Minibinder design against a viral metagenome terminase

The target was a terminase from a viral metagenome, possibly a single domain of it.

Target sequence: MKIIEALKKLKDLARKADDIKKLVKDHCAISSLEEEKYPNQSTKVSEWVQSYGDLLKEILRIRVAIQKTNIQTIVVIELNGKQVEKSIAEWIHRRRDLATMEKGIWDVLTDRGIVESVVKGPSGDPIHLKIRRFYDPSRRDIMKDALSSEPSIIDSRLEVVNAITDLVE

Starting binder sequence: SEDKRKFMYGTIDYLLKNFSLDEAKERFEEILEDVKENIPDFDEDDLDLFELLVFQYYEEELEFRGR

Computed backbone of the complex, before any changes:
Amino acid sequence: MKIIEALKKLKDLARKADDIKKLVKDHCAISSLEEEKYPNQSTKVSEWVQSYGDLLKEILRIRVAIQKTNIQTIVVIELNGKQVEKSIAEWIHRRRDLATMEKGIWDVLTDRGIVESVVKGPSGDPIHLKIRRFYDPSRRDIMKDALSSEPSIIDSRLEVVNAITDLVE
Amino acid sequence: SEDKRKFMYGTIDYLLKNFSLDEAKERFEEILEDVKENIPDFDEDDLDLFELLVFQYYEEELEFRGR
């Protein structure tokens, strides 16, 4: 089965598990003034508890298989004219926050609110205040631009990868 | 289409940056209602694909944190 199909199955299994949990909650006990809804209600409750456990085992199996597939599957993405090779797991971590965090370090390379100006010195002579930067503004701008585009590129590629990649069982 | 994908990728980015998984689920339903009202070309299959991609990103986080 493909990764996208495994993700859809996890969603369905979780819904089924929730539905069974509601049946257990609603039918696990009655007052002496209530009528039993099922002929063998103790057996039904036991069957539902077992089915819930079986669904959770299947969820665990599929989650582990997805993780195994994400670690083992290499995806090549072209970023800024370079071919970048990472596992699906690494691309997920980049997409979630690390690409944005990396852009963040370039974003803080500012002028610190310093404005170039002319002020009057002690003797009345003009003093020209200049900004001294300890970074290359052109490289900062190139890096910010490159990193701002990476999230959508990852999204586009992983959409395809999820549809064509077989789950490792 | 490319315009739909661009909107959906922007939505993913917004959700990941601002919301937990539970909050993202609620926001995704609100977005779906807005889209149905204002963008008739946008269908449930498009949103289902991007919902699953979003939860793939959150699911990795939940396993790491959770336990």

All structures and binding effects here were computed, not measured, and may be mistaken.

Round 1. When V54H/F64Y was modeled, the complex with the target was stabilized. Both mutations lay in binder helix 3. Position 54 made no steady contact before or after, whereas Y64 packed on target R96, a contact F64 had lacked. The pose also shifted: binder Y9, F55 and E59 gained packing on target E159, K11 and L10, respectively, while Y9 left target S152 and S156, and binder K17 left target T100. Tyrosine's polar tip may have suited this charged surface, though neither mutation was tested alone. This became the working design.

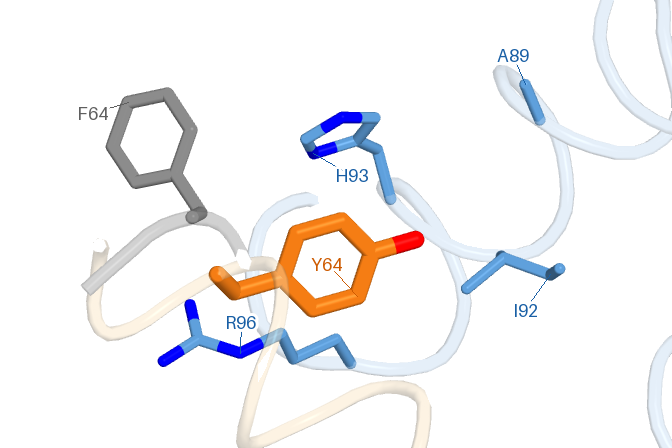
F64Y near target A89, I92, H93 and R96, with the old side chain gray, the new one orange and target residues blue. Only one of the repeated predictions is pictured each time, with dashes for its possible hydrogen bonds; a bond that most other predictions lack is treated as absent in the text.

Round 2. With Y9R/Y64F/R65N, predicted binding went down sharply, and no reliable pose emerged. Y9, in binder helix 1, had packed on target D155 and E159 and hydrogen-bonded to E159. Binder Y64 had packed on target R96, with binder R65 close to that same positive charge. Any relief of that repulsion apparently did not offset replacing both tyrosines. The variant was dropped.

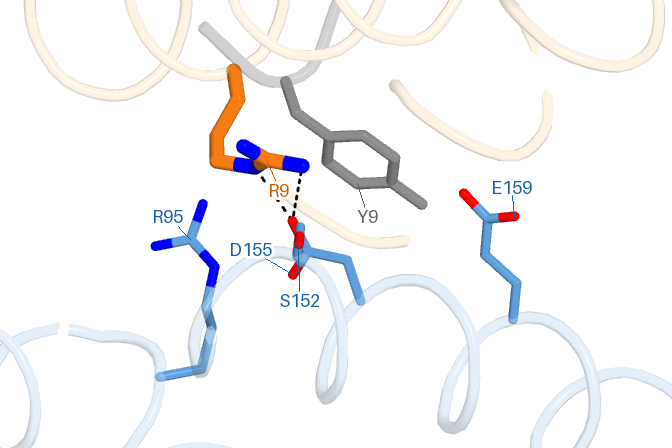
Y9R with target R95, S152, D155 and E159.

Round 3. Following Y58Q/E63I/R65N, modeled binding to the target was greatly reduced, leaving the pose uncertain. Of these helix 3 residues, Y58 had made no steady contact, E63 had packed on target Q67, and R65 had sat near target R96. Isoleucine may have been a poor neighbor for a polar glutamine, but R65N was shared with round 2 and was also suspect. None was kept.

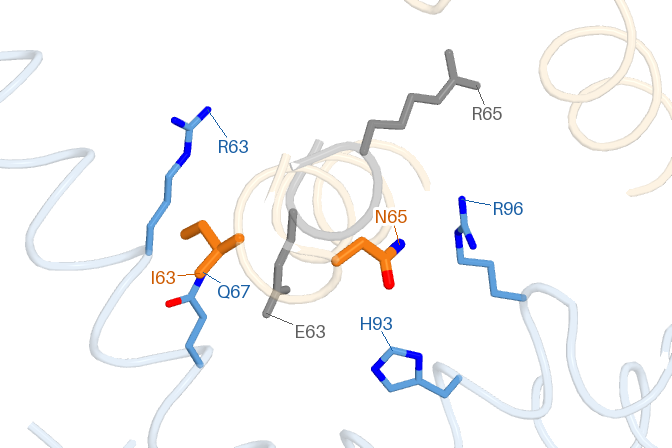
R65N and E63I overlaid on the working design's pose, with target R63, Q67, H93 and R96.

Round 4. Modeling D41E/Y57F gave a more stable complex. Binder position 41, in a loop, had no steady target contact in either form. In helix 3, F57 kept the packing on target R95 but gave up the hydrogen bond that Y57 had made to target D155. The ring thus seemed to matter more than the hydroxyl, although the contacts did not explain the gain. Both mutations entered the working design.

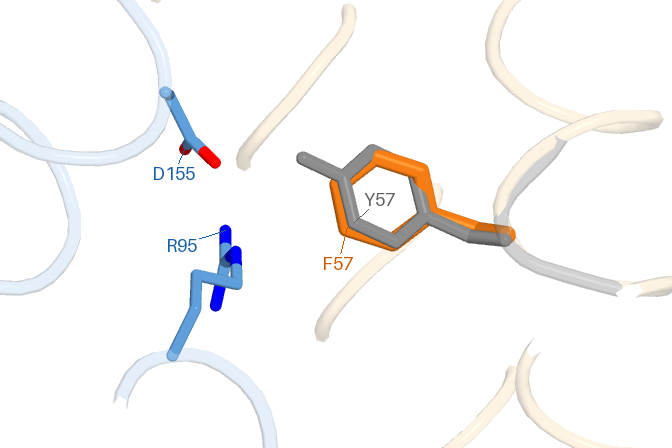
Y57F with target R95 and D155.

Round 5. With I31V/D48E/Y58I, predicted binding went up. Binder positions 31, in helix 2, and 58, in helix 3, had no steady target contact before or after. Neither had D48 in the working design, but E48 formed a salt bridge with target K8. Glutamate's extra methylene plausibly brought the charge within reach, though the other two mutations may have contributed. All three were carried forward.

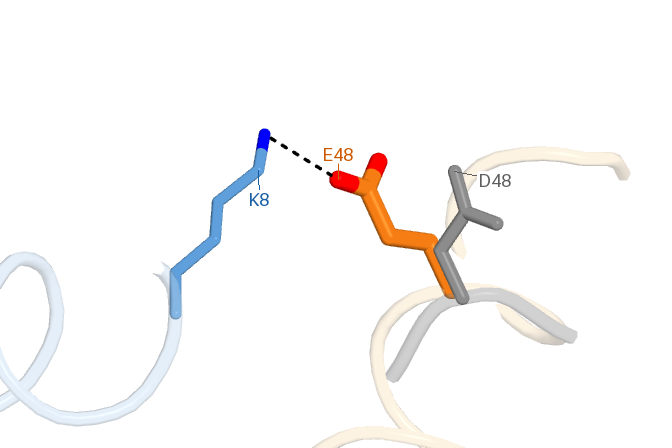
D48E with target K8.

Round 6. Following D3E/L62E, computed binding was much weaker, and the binder could not be placed with confidence. Neither D3 in helix 1 nor L62 in helix 3 had steadily touched the target, so lost contacts offered no explanation. The working design stayed as it was.

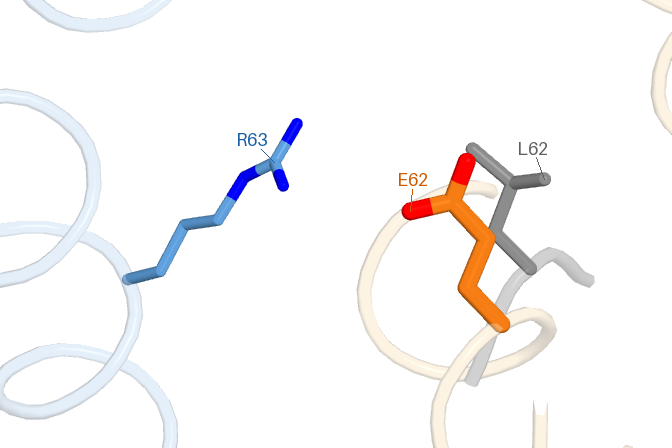
L62E with target R63.

Round 7. When Y9E/L52F/F57W was modeled, the complex was strongly destabilized and had no dependable pose. Binder Y9 had packed on target D155 and hydrogen-bonded to E159, so a glutamate there would probably have faced like charges. Binder L52 had fitted against target I4, L7 and K8, and binder F57 against target R95, where bulkier side chains might have caused crowding. These possibilities could not be separated, and the set was discarded.

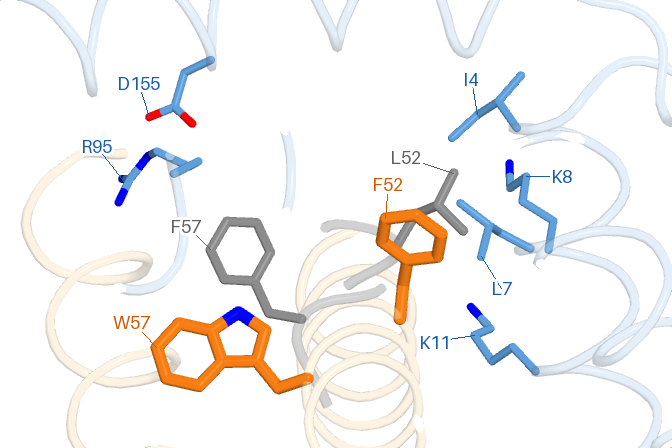
L52F and F57W with target I4, L7, K8, K11, R95 and D155.

Round 8. Predicted binding fell steeply with Y9R/F55W, and no trustworthy pose was found. Arginine matched the charge of target D155 and E159 in principle, but it removed the Y9 ring that had lain against that patch. F55, in binder helix 3, had packed on target L10 and K11, where tryptophan may have been too large. Neither mutation was retained.

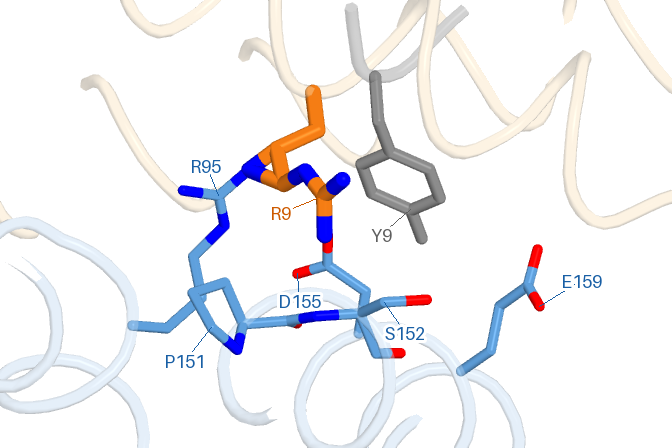
Y9R with target R95, P151, S152, D155 and E159.

Round 9. After R5Y/E61Q/Y64D, modeled binding was greatly reduced, with the pose unresolved. R5, in binder helix 1, had packed on target E159 and formed a salt bridge that tyrosine could not supply. Binder E61 had only grazed target R96, while binder Y64 had packed on target H93, a contact that short aspartate was unlikely to preserve. Losing the charge pair, the ring or both could account for the result. The variant was set aside.

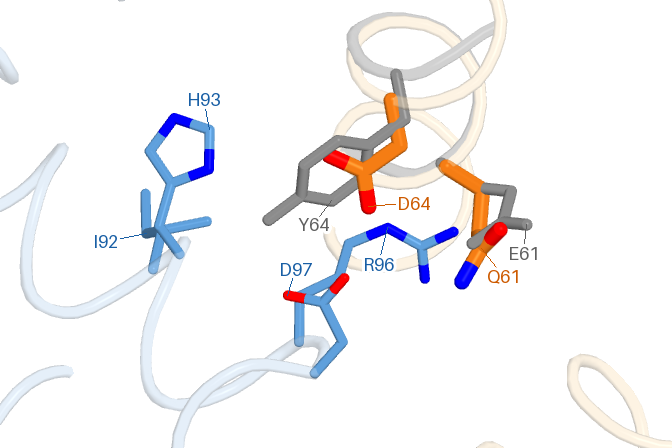
Y64D and E61Q overlaid on the working design's pose, with target I92, H93, R96 and D97.

Round 10. In the model of E59N/E61D/L62Y, the complex was heavily destabilized and lacked a credible pose. Binder E59 had packed on target L10 and formed a salt bridge with target R63; asparagine was shorter and uncharged. Binder E61 had been in marginal contact with target R96, and L62 in no steady contact. The missing salt bridge was a plausible but unproven cause. The working design was unchanged.

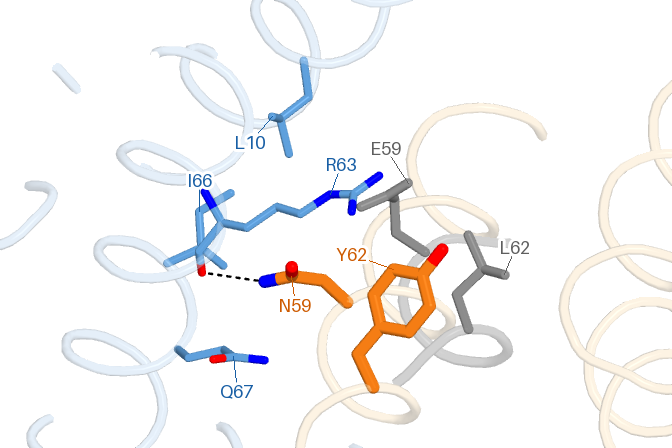
E59N and L62Y with target L10, R63, I66 and Q67.

Round 11. With Y9F/E51L, expected binding went far down, and the pose became unreliable. Binder E51, in helix 3, had only brushed target K11. F9 kept the ring but lacked the hydroxyl for hydrogen bonding to target E159. This suggested that the hydroxyl mattered here, unlike at binder position 57, although removing an acid near target K11 could also have hurt. Both mutations were dropped.

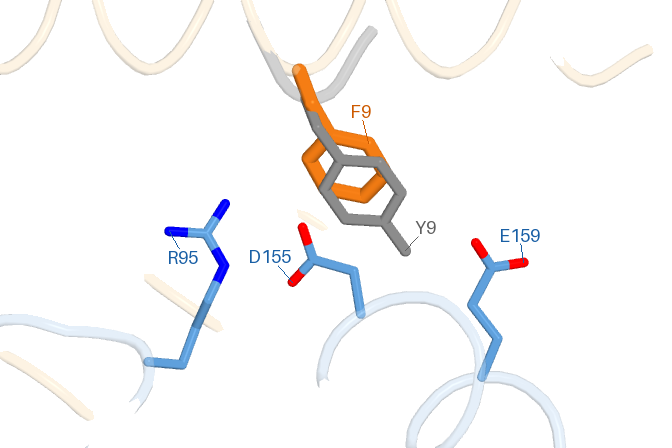
Y9F overlaid on the working design's pose, with target R95, D155 and E159.

Round 12. Following Y9R/Y64F, predicted binding was greatly reduced. This time there was a pose to inspect. Binder R9 still packed on target D155, added a hydrogen bond to S156, and made a salt bridge with E159 in place of the tyrosine's hydrogen bond. Binder F64 packed on target R96, whereas Y64 had packed on H93. These reasonable-looking contacts did not explain the drop, but at least one of the tyrosines seemed hard to replace. Both stayed in the working design.

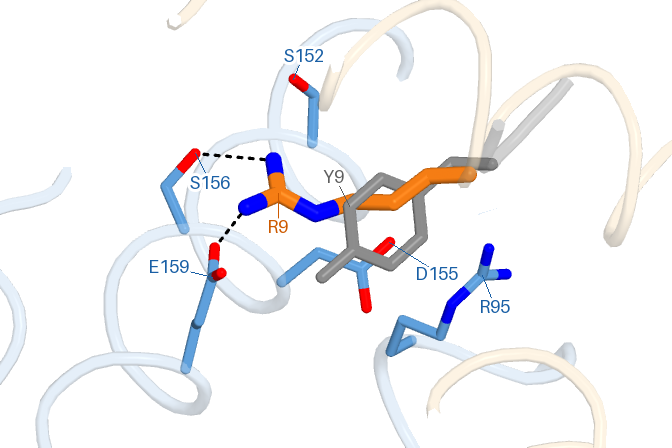
Y9R with target R95, S152, D155, S156 and E159.

Round 13. When E59V/E60L/E63L was modeled, the complex was severely destabilized, with no convincing pose. Binder E59 had packed on target L10 and paired with R63, binder E60 had packed on target I92, and binder E63 had lightly touched target Q67. Although leucine might have suited I92, the set stripped three negative charges from a helix facing an arginine-rich surface, which probably outweighed any hydrophobic benefit. It was not kept.

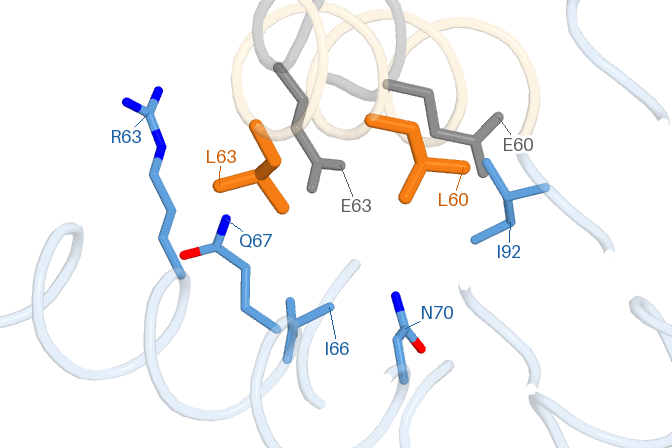
E60L and E63L with target R63, I66, Q67, N70 and I92.

Round 14. With E29D/D34K/L62E, computed binding went up. The two helix 2 positions made no steady target contact before or after. Binder E62 made glancing contact with target R63, which L62 had not, and binder E59 lost its packing on target L10. An extra acid near the arginine may have helped, but so faint a contact explained little. Since L62E had also appeared in round 6, its effect seemed to depend on, or be outweighed by, the accompanying mutations. This variant became the working design.

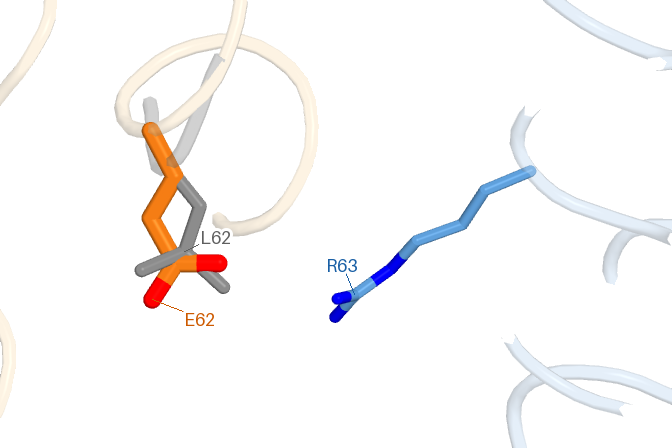
L62E with target R63.

Round 15. Following D13I/E60Y/R65M, modeled binding was much reduced. Binder D13, E60 and R65 had formed salt bridges with target R95, R96 and D97, respectively, and all were lost. Instead, I13 and M65 packed on target R96, while Y60 kept the packing on target I92 and hydrogen-bonded to N70. Elsewhere, binder E59 and E61 gained packing on target L10 and R96, but binder F57 lost R96, and binder K17 came near its like charge. The new packing apparently could not replace the charge pairs, and the variant was discarded.

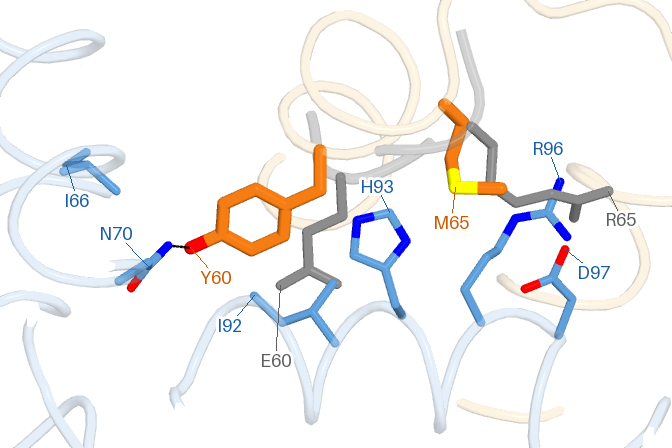
E60Y and R65M with target I66, N70, I92, H93, R96 and D97.

Round 16. Modeling Y9R/F57P left the complex far less stable and without a well-defined pose. Binder Y9 had packed on target D155 and E159 and hydrogen-bonded to E159, while binder F57 had packed on target R95 and R96. Proline removed that ring and probably distorted helix 3, adding to any cost of Y9R. Neither was kept.

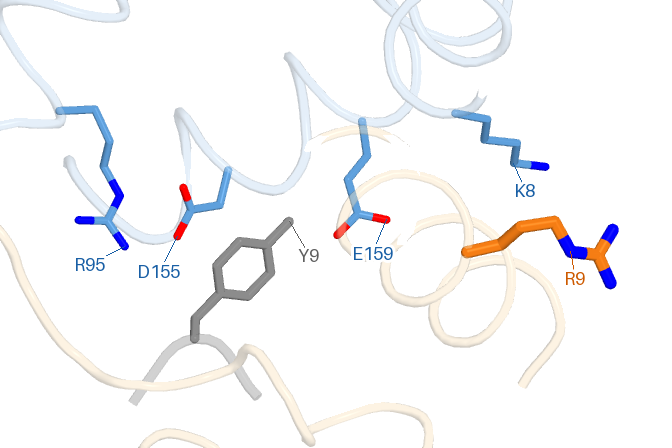
Y9R overlaid on the working design's pose, with target K8, R95, D155 and E159.

The best design came from round 14 and carried E29D/I31V/D34K/D41E/D48E/V54H/Y57F/Y58I/L62E/F64Y. It was predicted to bind far better than the starting design, with a confidently modeled interface.

Final binder sequence: SEDKRKFMYGTIDYLLKNFSLDEAKERFDEVLEKVKENIPEFDEDDLELFELLHFQFIEEEEEYRGR

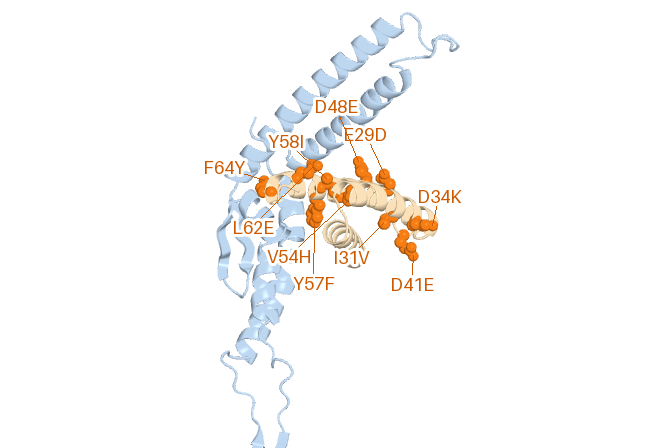
The final complex, with the target pale blue, the binder pale orange and side chains that differ from the start as orange spheres.

For this target, the predictions favored a binder that combined well-fitted packing with matched charges, although mutations always came in groups and single-position preferences remained inferences. On helix 1, they favored R5 and Y9 against the acidic patch at target D155 and E159, and D13 paired with target R95. On helix 3, they favored hydrophobic L52 and F55 against target I4, L7, K8, L10 and K11, with Q56 also on L7, and a phenylalanine at 57 against target R95 and R96. Binder Y64 packed on target A89, I92 and H93 and hydrogen-bonded to N70, suggesting a site for a ring with a polar tip.

The rest of helix 3 was best left charged: binder E59 paired with target R63, E60 and E61 with target R96, and R65 with target D97, while binder E63 hydrogen-bonded to target Q67. Binder E48 reached target K8 when introduced, but that bridge was not among the final contacts. The predictions disfavored sets that replaced Y9 or Y64, enlarged the side chains at 52, 55 or 57, traded interface charges for neutral or hydrophobic groups, or put proline in helix 3.